# Shaping a minibinder for a bacterial gamma-glutamylcyclotransferase

We start with a 70-residue minibinder, two helices and a tail, set against a bacterial gamma-glutamylcyclotransferase.

Here is the target: MYYFAYGSNMNLDQMKIRCPDSIFIRRVFLTGYRFVYDGKSYSRRGGVANIVKSAEDIVWGGLFEITESCLKNLDEYEGYPSFYNRKEFQVQDDERNFFNAIAYYRTGKVPSEPSSSYRQEVIQGARDCGLPEEYIKENL

And here is the starting binder: QETEEERRERLRKEAQKETAAFVARQKKRLKAAKDLPEEEREKLKAEVEEEIDDVIAKTFSRLPGVDPGV

A model of the two together, with the target as the first chain:
Amino acid sequence: MYYFAYGSNMNLDQMKIRCPDSIFIRRVFLTGYRFVYDGKSYSRRGGVANIVKSAEDIVWGGLFEITESCLKNLDEYEGYPSFYNRKEFQVQDDERNFFNAIAYYRTGKVPSEPSSSYRQEVIQGARDCGLPEEYIKENL
Amino acid sequence: QETEEERRERLRKEAQKETAAFVARQKKRLKAAKDLPEEEREKLKAEVEEEIDDVIAKTFSRLPGVDPGV
């Protein structure tokens, strides 16, 4: 099954620890959404990565192939279903190939600054996945 | 004799039960306030939503194993 990471799970070292049998495939993007840091996380000491509907925006991330065991591990890290929810989203690569991928999201949260360490993990993950540098500078 | 995995699952289930009761009480407050003036209802709604968000964040982000990444 496909998984779309847009936050610190893009960090390949972190993702390997959380999901040892995951395979990074390629960078992809989700249209009609915008990246934000919002809400509150006790363990991350600030806002955490989220996606919110925004008709003229996109979210870049990493596409991973994962197992059911991997999804169970991720569900625990993300506090699913109470802290984050999840569903399938349609993402695409640079060559107009489309994938239905699971991603975590939250609704009804107020924008909030992340800790500097969490932000740097997201930025490093974005670079691990080869996301466009202008996207990283403007959005993460 | 509880494994770490069993402990994490038990704590997660306890957290779900506690927060469900709290959320149900907050939803009751909003329903009981339906006849208030609109300004007062909007203020109460914002307070309730923030209280729910705070309880969820404190409860679930403190559980062993919860470390948001997405």
């Amino acid at each position: 099954m496909y998984y779309f990471a847009y936050g610190s799970n893009m960090n390949l070292d972190q993702m390997k620890i959380r999901c040892p049998d995951s395979i990074f495939i390629r960078r992809v993007f989700l249209t009609g959404y915008r990246f934000v840091y919002d809400g509150k996380s006790y363990s991350r000491r600030g806002g955490v990565a989220n996606i919110v509907k925004s008709a003229e925006d996109i979210v870049w991330g990493g596409l991973f192939e994962i197992t059911e065991s991997c999804l169970k591990n991720l569900d625990e890290y993300e506090g699913y279903p109470s802290f984050y929810n999840r569903k399938e989203f349609q993402v695409q690569d640079d060559e107009r190939n489309f994938f239905n991928a699971i991603a975590y999201y939250r609704t009804g949260k107020v924008p909030s600054e992340p800790s500097s360490s969490y932000r740097q993990e997201v930025i490093q993950g974005a670079r691990d996945c080869g996301l466009p540098e202008e996207y990283i500078k403007e959005n993460l | 004799q509880e494994t770490e995995e069993e402990r994490r699952e038990r704590l997660r289930k306890e957290a779900q039960k506690e927060t469900a009761a709290f959320v149900a009480r907050q939803k009751k407050r909003l329903k009981a306030a339906k006849d208030l003036p609109e300004e007062e209802r909007e203020k109460l709604k914002a307070e309730v939503e923030e209280e729910i968000d705070d309880v969820i964040a404190k409860t679930f982000s403190r559980l062993p194993g919860v470390d948001p990444g997405v």

The binder's second helix lies across target loops carrying Lys40, Tyr42, Ser82, Phe83 and Lys109, while its first helix makes a salt bridge to the target's Glu76. The tail, ending in Val70, reaches in among the target's Tyr6, Tyr84 and Tyr104 and makes hydrogen bonds through its backbone.

Every structure and binding change we discuss is a computer's prediction, not a laboratory observation. Mutations are always in the binder, and each design is built on the best design so far.

## 1. R8Y, F60M, R62G and V66L

Arg8 supplies that bridge to the target's Glu76. Phe60 rests on the target's Ser82 and Phe83, Arg62 on its Tyr42, and Val66 on its Gly79.

Predicted binding strength seems lower than for the starting design, which we keep. The variant has no reliable pose, so we cannot tell which mutation is responsible.

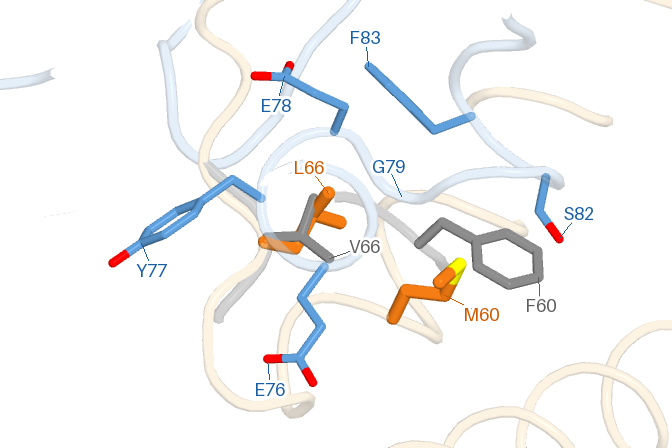
V66L and F60M near the target's Gly79, Ser82 and Phe83, with old side chains gray, new ones orange and target residues blue. The close-ups each come from a single predicted structure, whose polar contacts are dashed; the text follows the consensus of the predictions, so the two can differ.

## 2. Q16L, A57G, D67M and G69P

Gln16 and Ala57 only graze the target. Asp67 forms salt bridges with the target's Arg18 and Arg44, and Gly69's backbone bonds to its Ser8 and Glu78.

This variant probably binds far less strongly, says the prediction, and no clear pose emerges. Proline lacks a backbone NH and restricts the chain, so G69P is one plausible suspect.

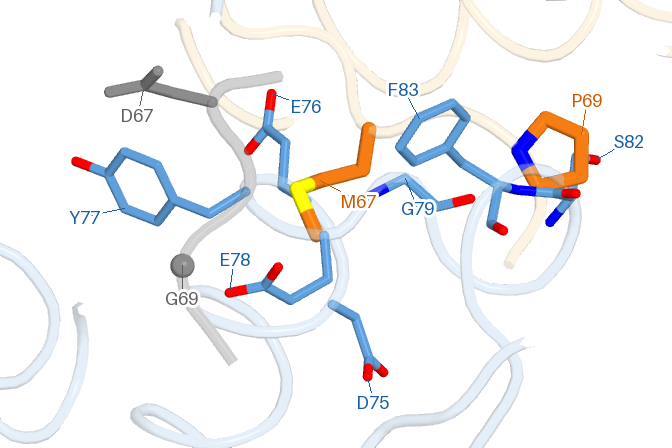
G69P and D67M, laid onto the earlier pose, near the target's Tyr77, Glu78 and Gly79.

## 3. F60M

Now we change only Phe60, the ring in the second helix that meets the target's Ser82 and Phe83.

The change greatly increases predicted affinity, and we carry it forward. Met60 keeps the contact with the target's Phe83. The binder's Ser61 loses some contacts, but its Gln16 now meets the target's Pro81, its Thr19 bonds to Ser82, and its Glu50 pairs with Lys40. Perhaps a flexible side chain lets both helices settle better than a rigid ring does. The first design's loss, then, presumably involved its other mutations.

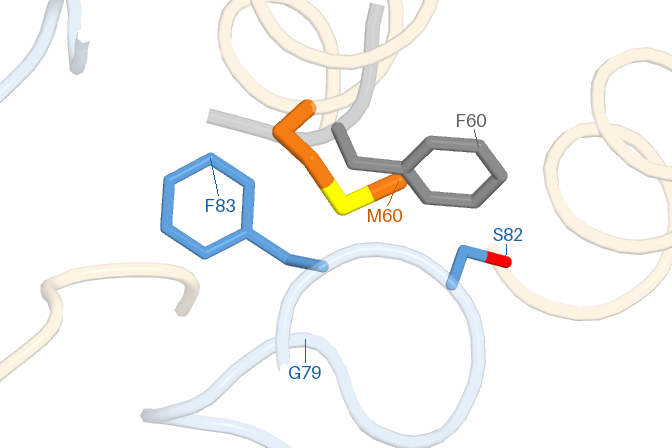
F60M beside the target's Gly79, Ser82 and Phe83.

## 4. E49K, D54H, K58E and P68M

Glu49 brushes the target's Gly108, Asp54 pairs with its Lys40, and Lys58 leans on its Tyr42. In the tail, Pro68 sits against the target's Phe83.

In the model, this looks like a much worse binder than the best design so far, with no trustworthy pose. Two acids vanish from a stretch facing target lysines, which may hurt, but the tail changes too.

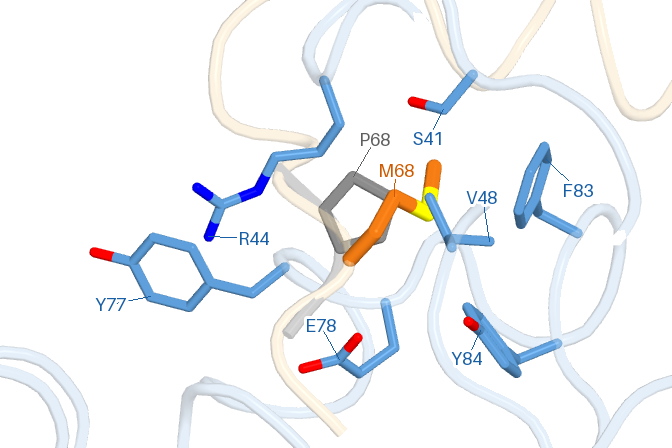
P68M among the target's Arg44, Val48, Phe83 and Tyr84.

## 5. R8H, Q16D, S61D and V70G

Arg8 pairs with the target's Glu76, Gln16 touches its Pro81, and Ser61 its Tyr42. Val70 nestles among the target's Tyr6, Ala49, Glu78, Tyr84 and Tyr104.

The variant shows much poorer predicted binding. His8 and Asp16 make hydrogen bonds to the target, and Asp61 still touches the same tyrosine. Gly70, however, keeps only some backbone bonds and leaves the pocket empty. That is a likely cost, although nothing isolates it.

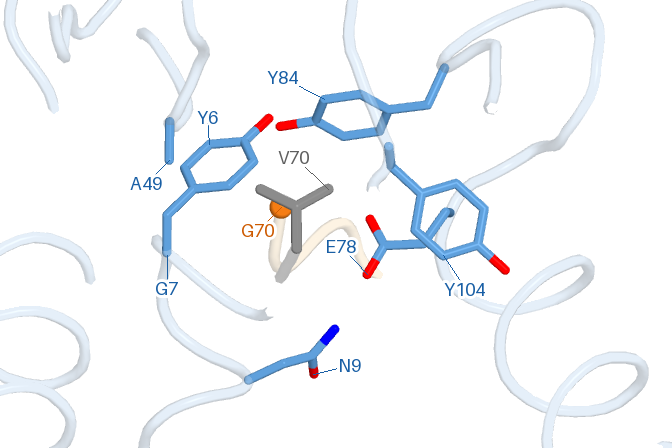
V70G among the target's Tyr6, Ala49, Tyr84 and Tyr104.

## 6. Q16F, D53N, K58V and P64Y

Asp53 makes salt bridges to the target's Arg106 and Lys109. Gln16 and Lys58 touch the target's Pro81 and Tyr42, and Pro64 skims its Glu76.

Computed binding strength seems far lower than for the best design so far, and the placement is uncertain. Asparagine has aspartate's shape without its charge, so lost salt bridges may contribute.

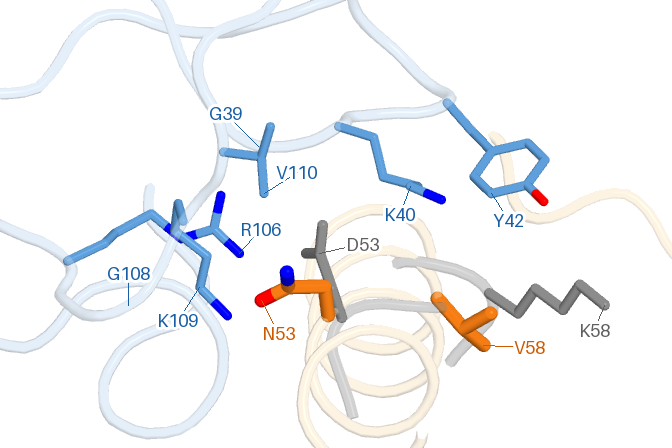
D53N and K58V, laid onto the earlier pose, near the target's Tyr42, Arg106 and Lys109.

## 7. D53E, D54H, K58P and V66N

Again we change Asp53, Asp54 and Lys58, which face the target's basic residues and Tyr42, along with Val66, which lies on its Gly79.

We expect this variant to bind far less strongly. Glu53 keeps both salt bridges, and Asn66 bonds to the target's Ser43 and Tyr77. But His54 and Pro58 make no lasting contact, and the target's Lys40 loses both acidic partners, the binder's Asp54 and Glu50. Proline may also distort the helix.

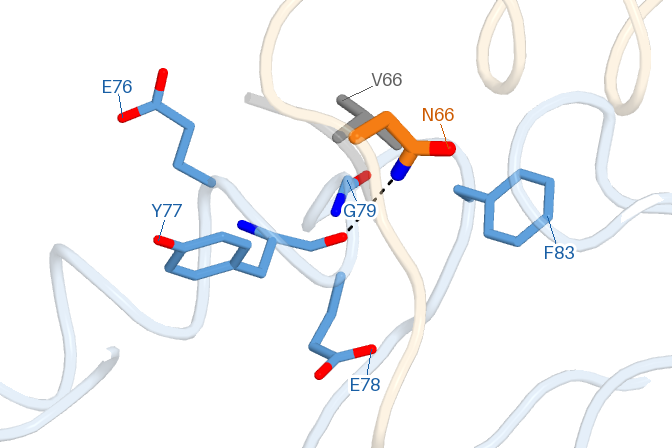
V66N near the target's Tyr77, Glu78 and Gly79.

## 8. K28A

Lys28, in the first helix, has no persistent contact with the target.

The change sharply decreases predicted affinity. Ala28 makes no contact either, and the binder's Asp53 merely sits more snugly against the target's Lys109. The contacts do not explain this result.

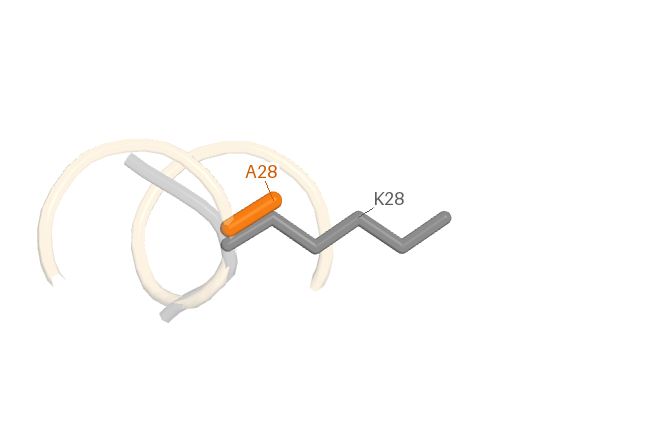
K28A, with the old binder laid onto the new pose and no target residue close enough to draw.

## 9. S61A

Ser61, late in the second helix, lies against the target's Tyr42.

By prediction, the variant looks like neither a better nor a worse binder, so serine stays. Ala61 touches the same ring, suggesting that the hydroxyl adds little here.

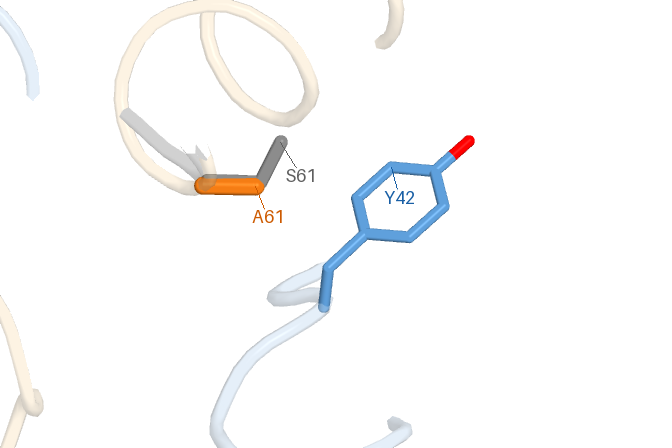
S61A beside the target's Tyr42.

## 10. V23R, E49D, V55F and D67R

Val23 and Val55 have no steady target partner, and Glu49 grazes the target's Gly108. Asp67 pairs with the target's Arg18 and Arg44, while its backbone bonds to Arg18 and Tyr77.

The variant shows better predicted binding, and all four mutations go forward. Arg23 reaches the backbone of the target's Ser82, Asp49 remains marginal, and Phe55 stays off the interface. The binder's Arg12 and Thr19 gain close contact with the target's Glu76 and Ser82, respectively.

Notice that Arg67 puts a positive charge beside two target arginines. Yet it keeps the backbone bonds, lies along the target's Arg44 and bonds to its Ser43 backbone. These contacts may offset the repulsion, but no single mutation can take the credit.

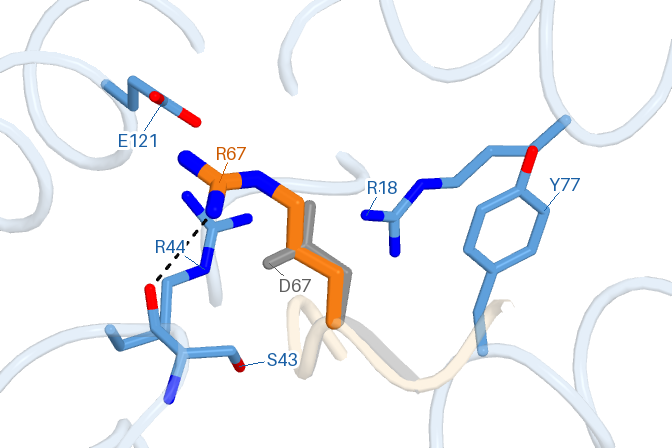
D67R near the target's Arg18, Ser43, Arg44 and Tyr77.

## 11. D49Q, D53Q, I56L and A57R

All four sit in the second helix. Asp49 skims the target's Gly108, Asp53 pairs with its Lys109, Ile56 touches its Phe83, and Ala57 its Lys40.

Modelled binding strength seems far lower than for the best design so far, without a dependable pose. Removing two acids and adding an arginine probably suits this positive patch badly.

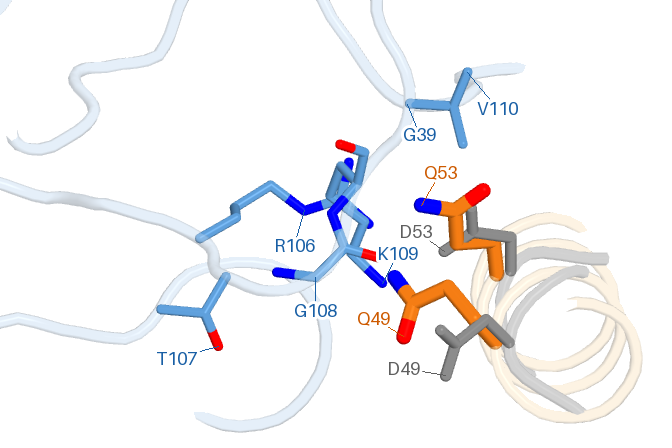
D53Q and D49Q, laid onto the earlier pose, near the target's Arg106, Gly108 and Lys109.

## 12. R12I

Arg12, in the first helix, lies against the target's Glu76 and forms a salt bridge with it.

The variant probably binds much less strongly, according to the model. The binder takes a different pose, with Ile12 just grazing the target's Asp13 and Lys16. Arginine's reach and charge may help fix the orientation, and isoleucine offers neither.

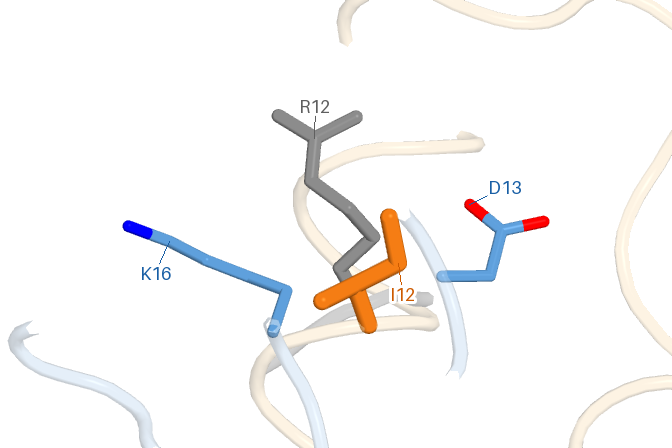
R12I near the target's Asp13 and Lys16, with the old binder laid onto the new pose.

## 13. R67N

We return to Arg67, which sits beside the target's Arg18 and Arg44 and bonds to its Ser43.

The change leaves predicted affinity essentially unaltered, and arginine stays. Asn67 gives up the bond to the target's Ser43 but hydrogen-bonds to both arginines, and its backbone bonds persist. That backbone may matter more than the charge here.

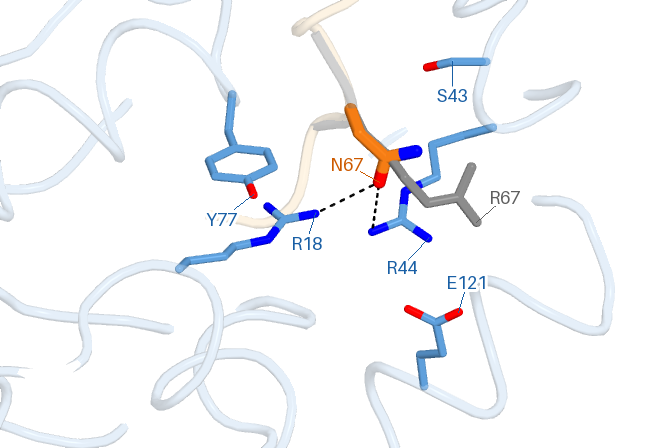
R67N near the target's Arg18, Ser43 and Arg44.

## 14. G65K

Gly65, in the tail, only brushes the target's Glu76 and Tyr77.

The variant looks about as good a binder in the prediction, so we keep glycine. Lys65 contacts both target residues and forms a salt bridge with Glu76, but the binder's Glu50 loses its bridge to the target's Lys40. Gain and loss may cancel.

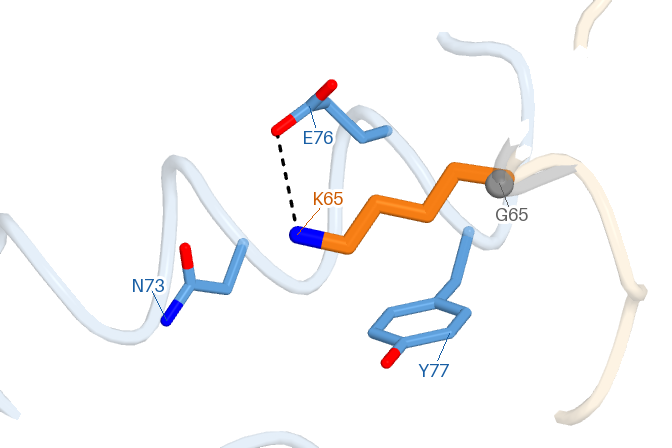
G65K beside the target's Glu76 and Tyr77.

## 15. R8A, R12A, A57M and R67Q

Arg8 and Arg12 both pair with the target's Glu76. Ala57 touches the target's Lys40, and Arg67 lies along its Arg44.

This variant shows far poorer computed binding. Met57 adds contact with the target's Tyr42, and Gln67 keeps the backbone bonds. But neither alanine holds the target, and the binder's Met60 slips from the target's Phe83 toward Gly79. Losing the hold on Glu76 is a likely contributor, as R12I also suggests.

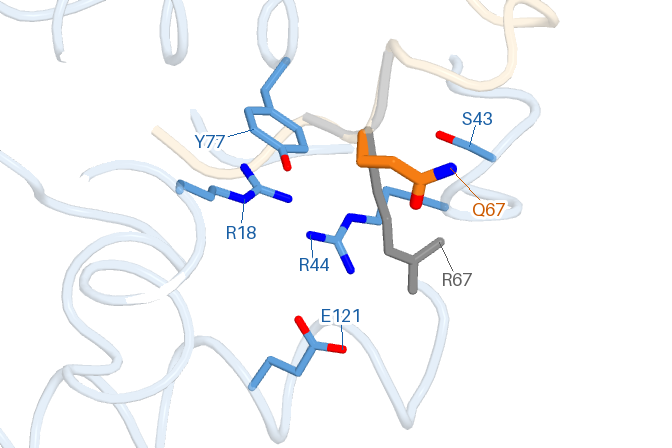
R67Q near the target's Arg18, Arg44 and Tyr77.

## 16. D49H

Asp49 sits at the edge of the interface, lightly touching the target's Gly108.

Predicted binding strength seems far lower than for the best design so far, and the model finds no convincing pose. So light a contact hardly explains that. An acid may be useful near the target's Arg106 and Lys109, which would fit the losses in designs carrying lysine or glutamine here.

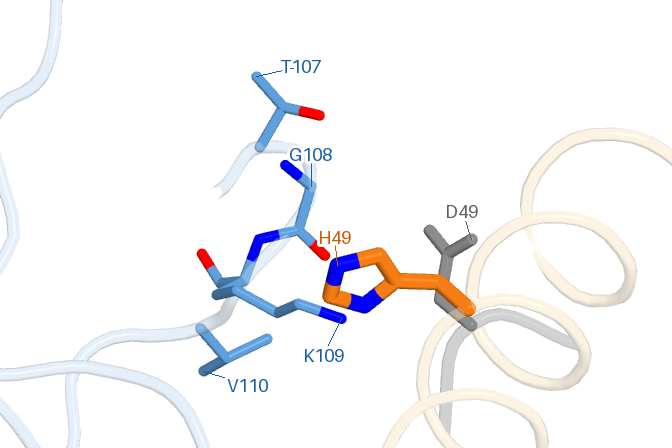
D49H, laid onto the earlier pose, near the target's Gly108 and Lys109.

## 17. Q16H

Gln16, in the first helix, rests against the target's Pro81.

The variant is predicted to bind more strongly, and we adopt it. His16 keeps that contact and adds hydrogen bonds to the target's Ser82 and the backbone of its Tyr80. A compact polar ring seems to suit this loop by providing both surface contact and bonding groups. Leucine, aspartate and phenylalanine appeared here only alongside other mutations, so we cannot judge them separately.

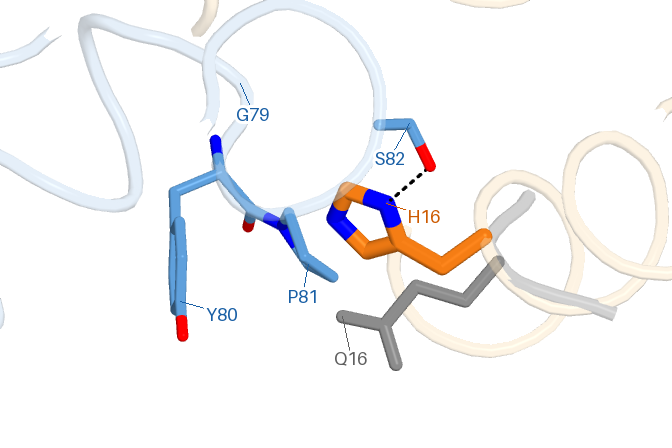
Q16H beside the target's Tyr80, Pro81 and Ser82.

## 18. D54E, M60Y, P68F and V70A

Asp54 pairs with the target's Lys40, and Met60 touches its Ser82 and Phe83. Pro68 lies against the target's Val48, Phe83 and Tyr84, and Val70 fills the tyrosine-lined pocket.

Together, these changes greatly decrease predicted affinity. Glu54 keeps its salt bridge, and Phe68 finds new neighbors. But Tyr60 leaves the target's Phe83, Ala70 no longer reaches its Ala49 or Tyr104, and the binder's His16 loses its hold on the Pro81 loop. A ring back at position 60 and an underfilled pocket are both plausible causes.

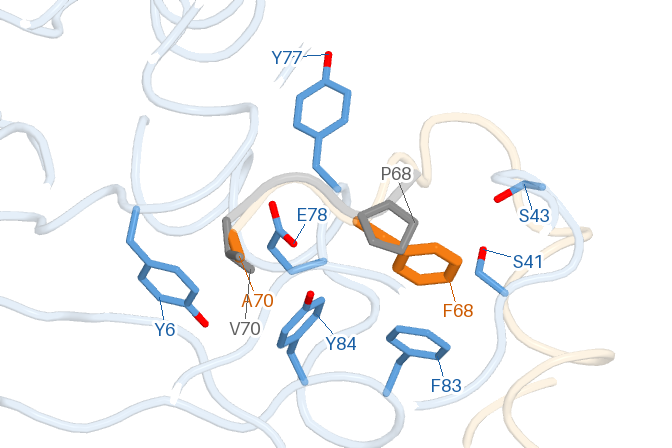
V70A and P68F near the target's Tyr6, Phe83 and Tyr84.

## What this target wants

The best design overall is design 17, carrying Q16H, V23R, E49D, V55F, F60M and D67R. It is predicted to bind far better than the start, with a confidently modelled interface.

Here is its sequence: QETEEERRERLRKEAHKETAAFRARQKKRLKAAKDLPEEEREKLKAEVDEEIDDFIAKTMSRLPGVRPGV

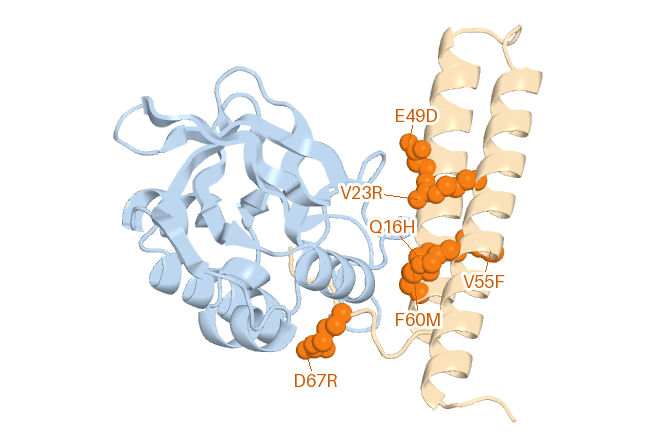
The final complex, with the target pale blue, the binder pale orange and side chains that differ from the start as orange spheres.

The predictions most clearly favor flexible, hydrophobic methionine at binder position 60, against the target's Phe83, and histidine at 16, against its Tyr80 to Ser82 loop. The binder's Thr19 and Arg23 add hydrogen bonds to that loop. Arginine is favored at 12, facing the target's Glu76.

Along the second helix, the predictions favor acids at 49, 50, 53 and 54, near the target's Lys40, Arg106 and Lys109. Serine or alanine serves at 61. In the tail, the favored designs keep Pro68, Gly69 and a pocket-filling Val70, while 67 accepts arginine or asparagine with its backbone bonds intact.

The predictions argue against stripping those acids, shrinking Val70, or putting proline at 58 or 69, though much of that evidence comes from combined mutations. They also favor leaving the binder's Lys28 alone, even though no target contact tells us why.